# Tuning an antibody Fv against ribosomal protein bL17

The target is large ribosomal subunit protein bL17 from unclassified Elusimicrobiota: MKTFAGRKLGRPTASRMMMLRNLATSLLQHEKIITTLPRAKELSRYAEKIITAAKGEVPVTARREVSGKVLNRDVQKKLFEVLVPRYSARSGGYTQIVRTGFRTGDSAPMALIRLIP

The starting binder is an antibody Fv: VH: QVQLVQSGAEVKKPGASVKVSCKASGYTSTTFYIHWVRQAPGQGLEWMGRINVALDTKKYAPRLQDRVTMTRDTSTSTVYMELSSLRSEDTAVYYCARDTYFDPGFSYWGQGTTVTVSS VL: DVVMTQSPLSLPVTLGQPASISCKSSQSLVDRYGYTDLNWFQQRPGQSPRRLIYEVSNRSSGVPDRFSGSGSGTDFTLKISRVEAEDVGVYYCMQLNPKGTTFGQGTRLEIK

Backbone model:
């Protein structure tokens, strides 16, 4: 018998991946967002992987890799048509995290994460 | 709408070089690849290589990599293919073809440029 | 390099009859995402190649529905359900991957 106690079929990973996809789509769309510091750190690596994948050698393969990570077609177009050219000479380091203090209520450490101009 | 317009026919002697241009028009994005494909008289299609126009990265067919160079001018949306040390076997029609993120797989081709290598 | 082998190389067909062209690759064309970048092109006499089919079975815009593609892995087929006079030309399969692109040898379709 399969149980879901402590392990759900993709549940912790699927939920975390959906959160990352939403945050990455928002970051690429708005070029900056405010979130908790732990989320900003994870998002930075994830978003930089997306930008690196978008710079892949074969256009259709690059689009396929990106399509599972960027949930909005217009944001996908922005990524390929605006962001890839912007970072054409840069090999990583496409994001910056700036700590912004603590959230009222639970005192969670907060950060601004943004795309480098 | 999207057009690839290539430079005119060339006649060259063995040992010379040829540089063929391919100008993209009808869309302003630089986020596409241009492939070069040649076809010797009566023969099939041979892929020569590709250039990512936005990133200026290239991949050449191994048989040609010592002699082929691809470059781009983003201000004019033009790519160039230069083949050096020409031989009679390089006589062919040279095509550029476009590969894009949202319409993949050579959906647009240039009109072809005839290059004749003769002594 | 991935070798693409077409058969037949010459295909005489009576108008209105079906035609079938085989393309075999020297290795699986399935990428790590489960996609297969196998395309079919038509080159009419004196013209540039024109894409007919992409990703095995998807018809390009403006291509008549009498053209269809099928196959998987290493074995692919282009079918024309009813050959018309305008279908005369050479047909190529092509694979696309990060290491490079290769074409089959071509199949010359003729009306007999």
């Amino acid at each position: 018998m399969k149980t879901f106690a402590g392990r759900k079929l993709g549940r912790p990973t699927a939920s975390r991946m959906m959160m990352l996809r939403n945050l990455a789509t928002s970051l690429l769309q708005h070029e900056k967002i405010i979130t908790t510091l732990p989320r900003a750190k994870e998002l930075s690596r994830y978003a930089e992987k997306i930008i690196t994948a978008a710079k892949g050698e074969v256009p259709v393969t690059a689009r396929r890799e990106v399509s599972g990570k960027v949930l909005n077609r217009d944001v996908q177009k922005k990524l390929f048509e605006v962001l890839v050219p912007r970072y054409s000479a840069r090999s990583g380091g496409y994001t910056q995290i700036v700590r912004t203090g603590f959230r009222t209520g639970d005192s969670a450490p907060m950060a601004l994460i943004r795309l480098i101009p | 709408q999207v057009q690839l317009v290539q430079s005119g026919a060339e006649v060259k002697k063995p040992g010379a070089s040829v540089k063929v241009s391919c100008k993209a028009s009808g869309y302003t994005s630089t986020t596409f690849y241009i492939h070069w494909v040649r076809q010797a008289p009566g023969q099939g299609l041979e892929w020569m290589g590709r250039i990512n126009v936005a990133l200026d990265t290239k991949k050449y067919a191994p048989r040609l990599q010592d002699r082929v160079t691809m470059t781009r001018d983003t201000s004019t949306s033009t790519v160039y293919m230069e083949l050096s040390s020409l031989r009679s076997e390089d006589t062919a029609v040279y095509y550029c073809a476009r590969d894009t993120y949202f319409d993949p797989g050579f959906s647009y081709w240039g009109q072809g440029t005839t290059v004749t290598v003769s002594s | 390099d991935v070798v693409m082998t077409q058969s037949p190389l010459s295909l005489p067909v009576t108008l209105g009859q079906p035609a079938s062209i085989s393309c075999k690759s020297s290795q699986s064309l399935v990428d790590r995402y489960g996609y297969t970048d196998l395309n079919w092109f038509q080159q009419r006499p004196g013209q540039s190649p024109r894409r007919l089919i992409y990703e095995v079975s998807n018809r390009s815009s403006g291509v008549p529905d009498r053209f269809s593609g099928s196959g998987s892995g290493t074995d692919f087929t282009l079918k024309i359900s009813r050959v018309e006079a305008e279908d005369v030309g050479v047909y190529y399969c092509m694979q696309l991957n990060p290491k490079g692109t290769t074409f089959g040898q071509g199949t010359r379709l003729e009306i007999k």

Binder residues are marked HC (heavy chain) or LC (light chain), and numbering runs sequentially along each chain, not by an antibody scheme.

The site is mostly helical and spans two stretches of the target. The one from A54 to E65 mixes nonpolar V58, P59 and V60 with charged E57, R63, R64 and E65. The one from Q76 to S88 presents F80, E81, V84 and P85.

All structures and outcomes here are computed, and none has been confirmed by experiment. Each round makes one or two swaps in the best design so far, called the reference.

## The HC loops near target P85 and the first LC loop

Round 1. Is any binding penalty predicted from HC T31A?

Result: None; the prediction is a bonus, and the swap enters the reference. In CDR-H1, HC T31 rests against target F80, E81 and P85, of which alanine keeps only E81. However, HC S29 gains a hydrogen bond to the backbone of target E81, and HC A54 meets target P85. The smaller side chain may let its neighbours settle closer.

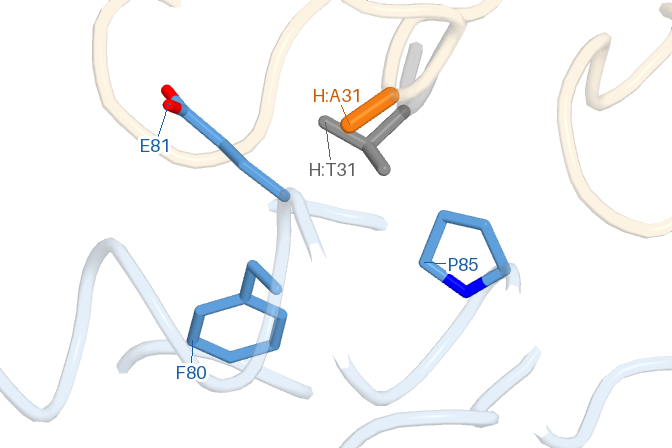
HC T31A, with the old side chain in gray, the new one in orange and target F80, E81 and P85 in blue. Each close-up shows one of several predicted models, with close polar atoms joined by dashes; the text follows the consensus of the predictions, so the two can differ.

Round 2. Could you say whether LC R32K is a favourable change for binding?

Result: It is predicted to be neutral, so the reference stands. In the reference, this CDR-L1 arginine only grazes target T61 and E65, and lysine finds no lasting contact. Exchanging positive side chains at such a loose position seems to matter little.

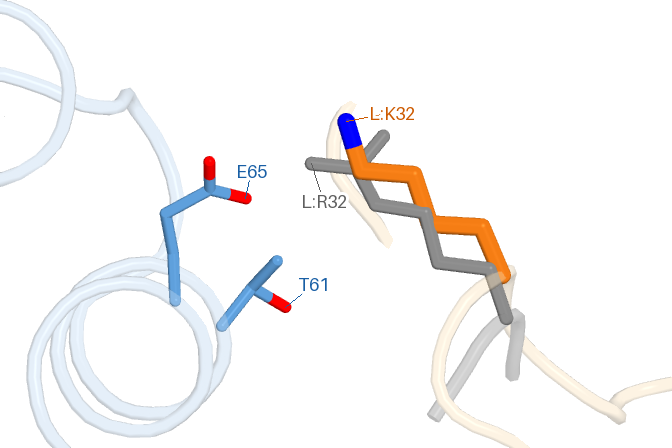
LC R32K beside target T61 and E65.

Round 3. Is HC A54H a gain or a loss for binding?

Result: A predicted loss, and the swap is dropped. HC A54 in CDR-H2 lies against target P85. A histidine ring may be too large for that spot, but the variant has no reliable modelled structure to confirm it.

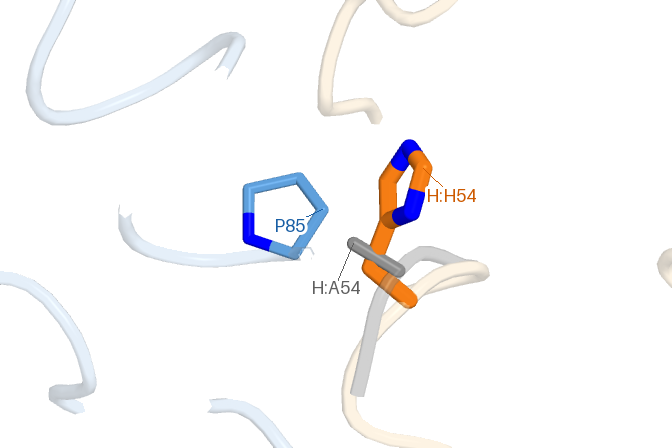
HC A54H beside target P85.

Round 4. Following LC Y35V, how does the binder compare with the reference?

Result: It is predicted to bind comparably, and tyrosine stays. LC Y35 in CDR-L1 leans on target R64, while valine touches both V60 and R64. LC D31 and LC D37 lose their salt bridges to target R64, but LC D31 gains a hydrogen bond to target T61 and LC E55 pairs with target R63. These changes plausibly cancel.

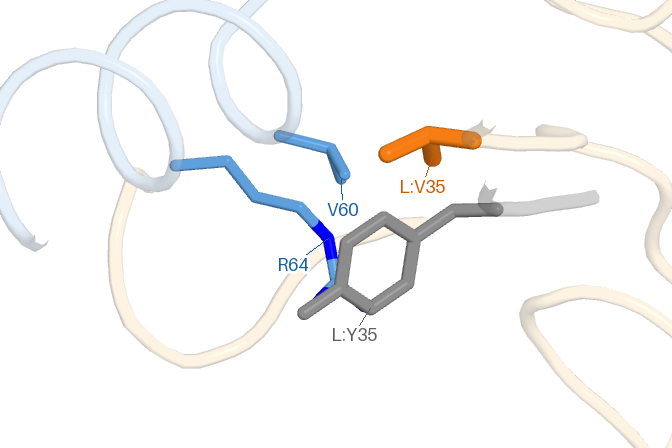
LC Y35V with target V60 and R64.

## CDR-H3 and the LC contacts around target R64

Round 5. Would you expect HC T30S with HC Y101K to destabilise the complex?

Result: Yes, the complex is predicted to be less stable, and neither swap is kept. HC T30 merely brushes target P85, whereas HC Y101 in CDR-H3 sits against target P59, A62 and F80 and makes a backbone hydrogen bond to R63. Putting a charge among those nonpolar groups is the likelier cause, though the swaps are not separated and the variant cannot be placed with confidence.

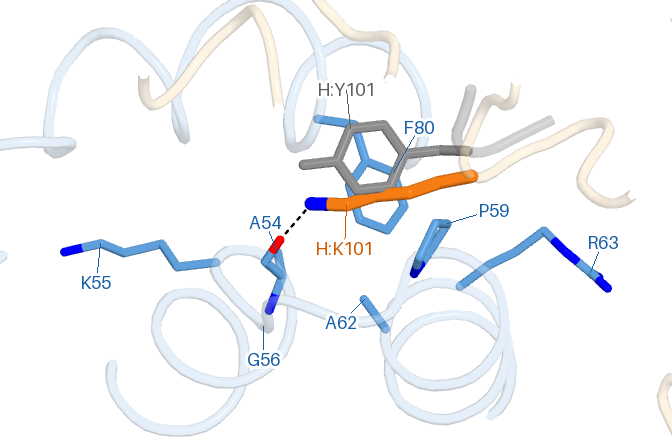
HC Y101K among target residues including P59, A62, R63 and F80.

Round 6. Does pairing LC Y33F with LC P98L carry any binding penalty?

Result: None; predicted binding improves, and both swaps join the reference. At LC 33, phenylalanine keeps the ring against target R64 and E65 but gives up the hydrogen bond to E65. In CDR-L3, LC P98 touches target V58, while leucine has no settled partner. These contacts do not explain the gain, and neither swap can take sole credit.

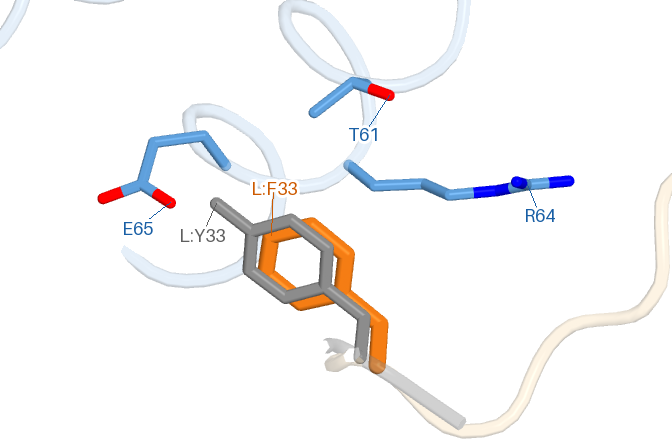
LC Y33F with target T61, R64 and E65.

Round 7. Is LC Y35Q a favourable change for binding the target?

Result: Neither favourable nor harmful in the prediction, so it is not adopted. Glutamine lies along target R64 as tyrosine does, and LC E55 gains a salt bridge to target R63. Together with the valine result, this suggests that LC 35 does not need an aromatic ring.

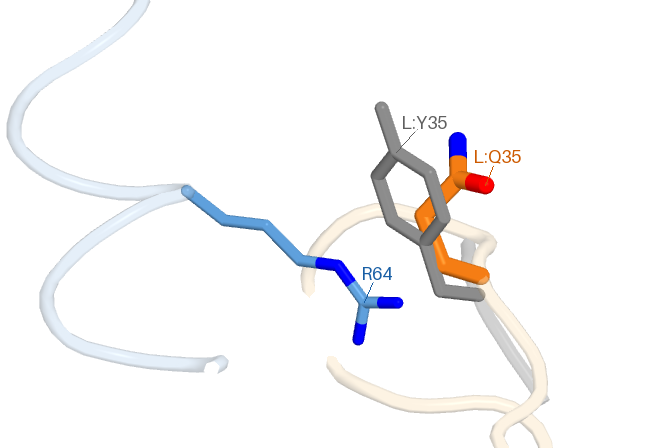
LC Y35Q beside target R64.

Round 8. Would you call LC D37L a gain or a loss?

Result: A loss in predicted binding, so aspartate stays. LC D37 in CDR-L1 forms a salt bridge with target R64. Leucine touches target V60 instead, and LC D31 also loses its bridge to target R64. The added packing, including LC F33 on target T61, apparently cannot replace the charge pairing.

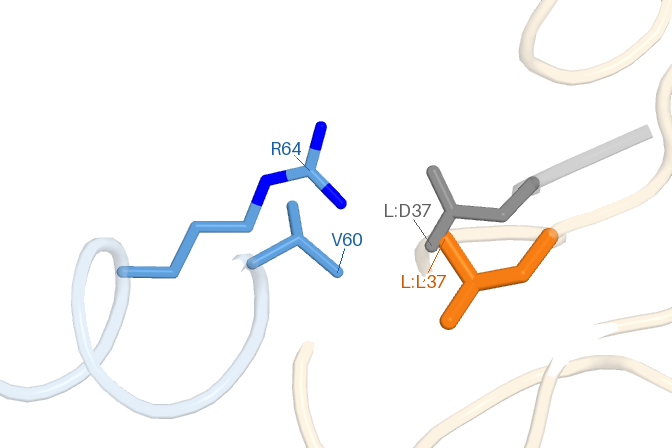
LC D37L with target V60 and R64.

## The HC loops along target K55 to P59 and F80

Round 9. Would you expect HC L55K with HC T100S to destabilise the complex?

Result: Yes, predicted stability falls sharply, and both swaps are discarded. HC L55 in CDR-H2 nestles against target K55, V84 and S88, while HC T100 in CDR-H3 hardly reaches target P59. Lysine would replace a hydrophobic contact with a positive charge beside target K55. That explanation is tentative, since the swaps come together and yield no dependable structure.

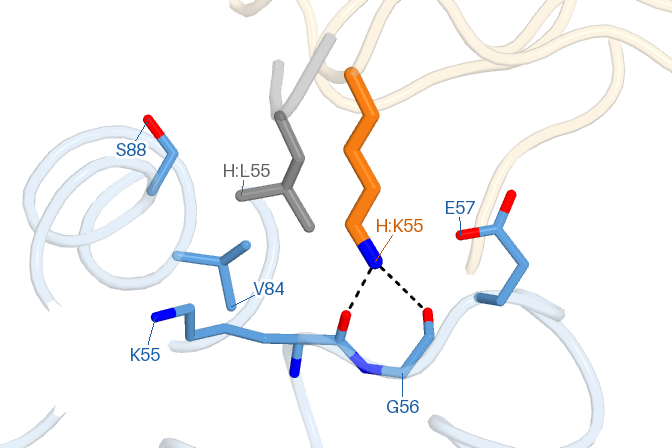
HC L55K among target residues including K55, V84 and S88.

Round 10. Following HC R50S, how does binding compare with the reference?

Result: Modelled binding is comparable, and the reference is unchanged. HC R50 in CDR-H2 forms a salt bridge with target E57, and serine makes no stable contact. The bridge seems to add little, perhaps because water solvates these charges about as well as they satisfy each other.

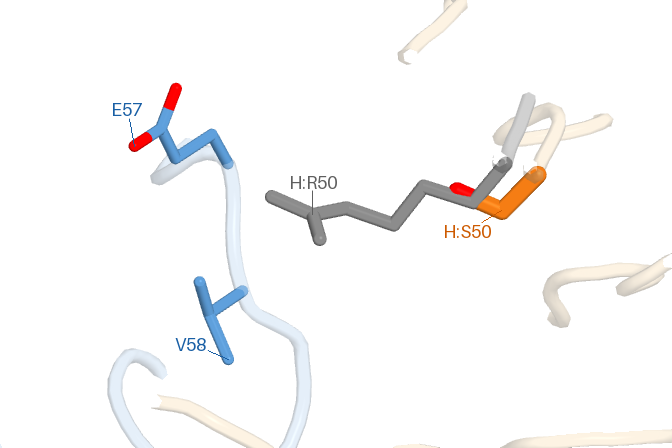
HC R50S with target E57 and V58.

Round 11. Any binding penalty from HC Y33A?

Result: None; it brings a large predicted bonus and is carried forward. HC Y33 in CDR-H1 hydrogen-bonds to the backbone of target G56 and E57 and presses on E57 and P59. Alanine keeps only the P59 contact. HC N52 now bonds to the backbone of target E57 and LC L98 reaches target T61, although HC A54 leaves target P85. Removing the ring may let the whole Fv seat better.

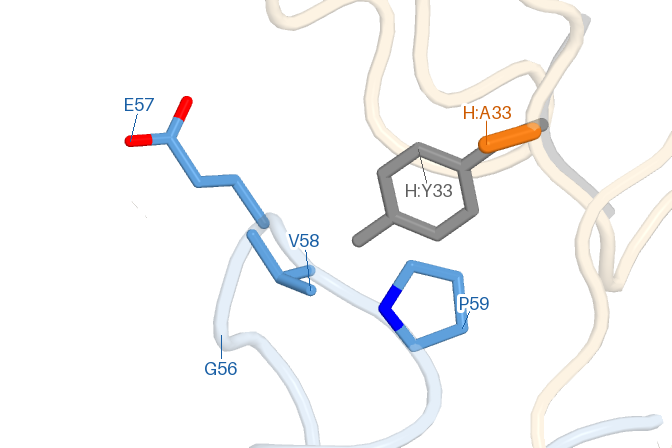
HC Y33A with target G56, E57, V58 and P59.

Round 12. Could you say whether HC A31W is favourable for binding?

Result: It is predicted to be strongly unfavourable, and alanine remains. HC A31 touches target E81, whereas tryptophan lies on target F80 instead. Alanine has now outperformed both threonine and tryptophan, which suggests there is little room here.

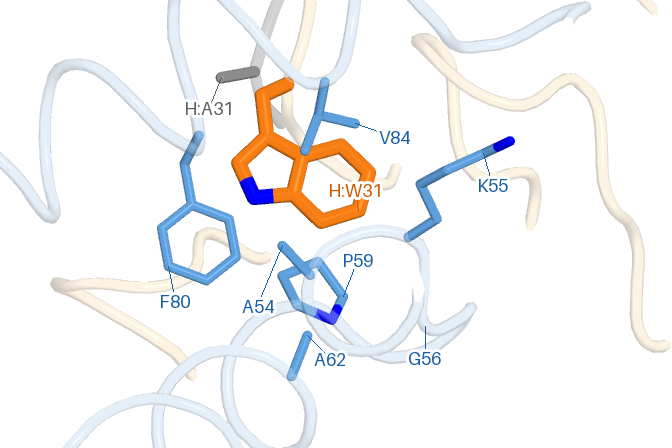
HC A31W among target residues including P59, A62, F80 and V84.

## The LC loops and CDR-H2 along target E57 to E65

Round 13. Is LC Y35Q with LC L98E a gain or a loss?

Result: The prediction is a wash, and neither swap is retained. Glutamine preserves the contact with target R64, and glutamate touches target V58 and T61 just as leucine does. Both positions appear to accept a polar side chain.

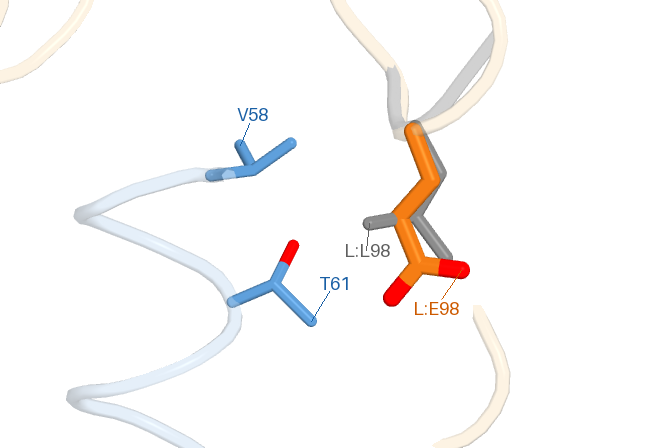
LC L98E with target V58 and T61.

Round 14. After LC T36S, how does the binder compare with the reference?

Result: It is expected to bind about as well, so threonine stays. Neither side chain holds a contact with the target from this CDR-L1 position, which probably explains why losing a methyl group goes unnoticed.

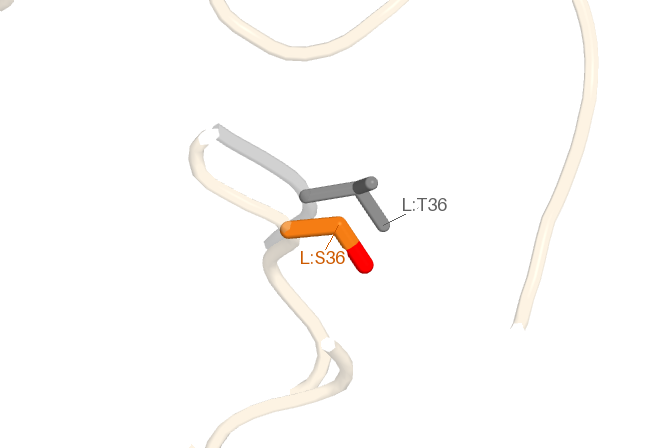
LC T36S, with no target residue near enough to be drawn.

Round 15. Would you expect HC N52G with LC F33A to destabilise the complex?

Result: Yes, the predicted destabilisation is large, and both swaps are rejected. Glycine loses the hydrogen bond from HC N52 to the backbone of target E57, and alanine loses the ring's contact with target R64 and E65. LC R32 also loses its salt bridge to target E65, and LC L98 leaves target T61. New contacts from HC A54 to target P85 and HC D99 to target P59 evidently fall short of compensating. Either swap, or both, could be responsible.

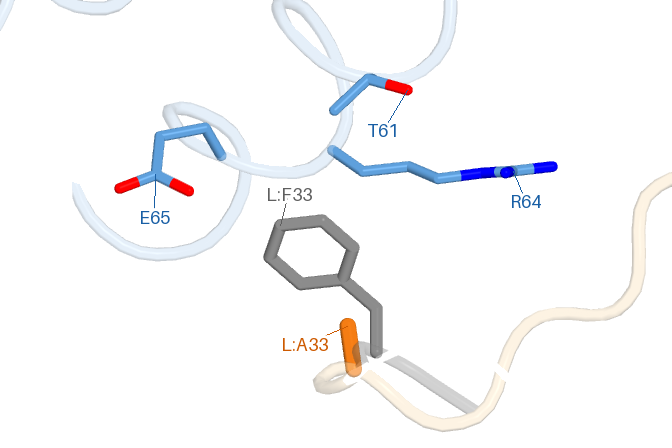
LC F33A with target T61, R64 and E65.

## CDR-H1 and CDR-H2 near target P59 and E81

Round 16. Is there any binding penalty from HC A33L?

Result: Yes, a predicted penalty, so alanine is kept. Both residues touch target P59, and the contacts alone do not explain the difference. Since tyrosine also trails alanine, bulk at HC 33 may hold the partners apart.

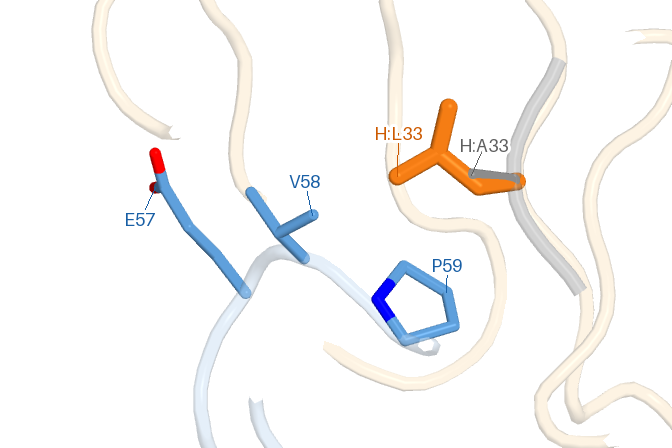
HC A33L with target E57, V58 and P59.

Round 17. Is HC S29F with HC K58I a favourable change?

Result: No, it is computed to be unfavourable, and the reference holds. HC S29 in CDR-H1 rests on target E81, and HC K58 in CDR-H2 skims target E57. Neither hydrophobic replacement engages the target. Polar residues may suit these acidic neighbours better, but the two effects cannot be told apart.

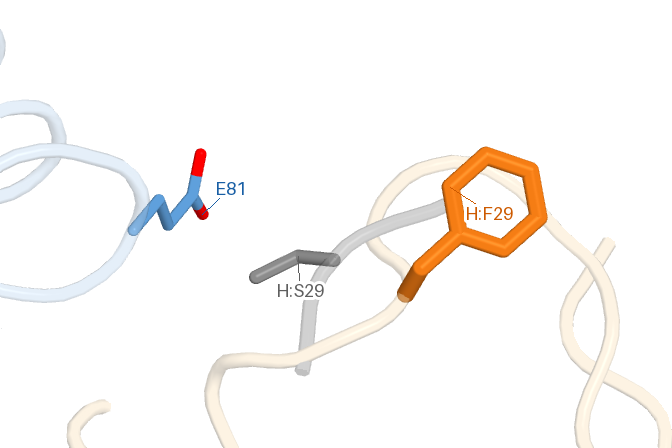
HC S29F beside target E81.

## The whole interface

The best design is the reference from round 11, carrying HC T31A, HC Y33A, LC Y33F and LC P98L. It is predicted to bind far better than the start, and its interface is modelled with confidence.

Its sequence is: VH: QVQLVQSGAEVKKPGASVKVSCKASGYTSTAFAIHWVRQAPGQGLEWMGRINVALDTKKYAPRLQDRVTMTRDTSTSTVYMELSSLRSEDTAVYYCARDTYFDPGFSYWGQGTTVTVSS VL: DVVMTQSPLSLPVTLGQPASISCKSSQSLVDRFGYTDLNWFQQRPGQSPRRLIYEVSNRSSGVPDRFSGSGSGTDFTLKISRVEAEDVGVYYCMQLNLKGTTFGQGTRLEIK

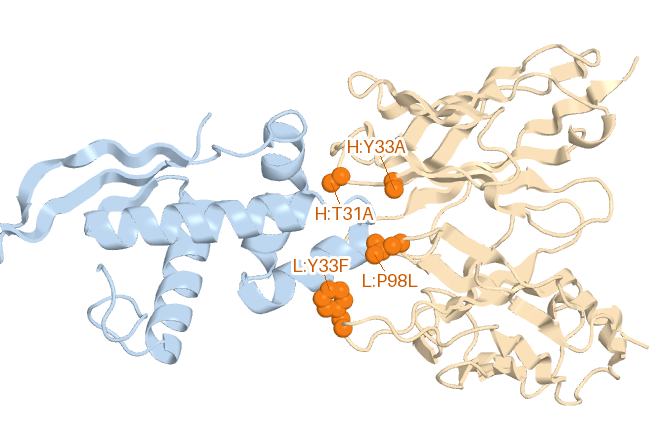
The final complex, with the target in pale blue, the binder in pale orange and side chains that differ from the start as orange spheres.

What does this target want from a binder? The predictions favour alanine at HC 31 and HC 33, facing target E81 and P59, over every larger residue tried. They also prefer alanine to histidine at HC 54.

Larger nonpolar side chains carry much of the modelled interface: HC Y101 and HC F102 around target F80, and HC L55 beside target V84. HC N52 bonds to the target backbone at E57, and LC F33 lays a ring against target R64 and E65. These look worth preserving, although HC F102 is untested and the others are removed only in paired swaps.

Around target R64, the favoured design keeps acidic LC D31, LC D37 and LC E55, with direct support for LC D37. By contrast, HC 50, LC 32, LC 35, LC 36 and LC 98 tolerate the replacements tried.

The predictions argue against bulk at the small HC positions, against trading LC D37 for a hydrophobic residue and, less certainly, against lysine at HC 55 or HC 101 and hydrophobic residues at HC 29 and HC 58 together.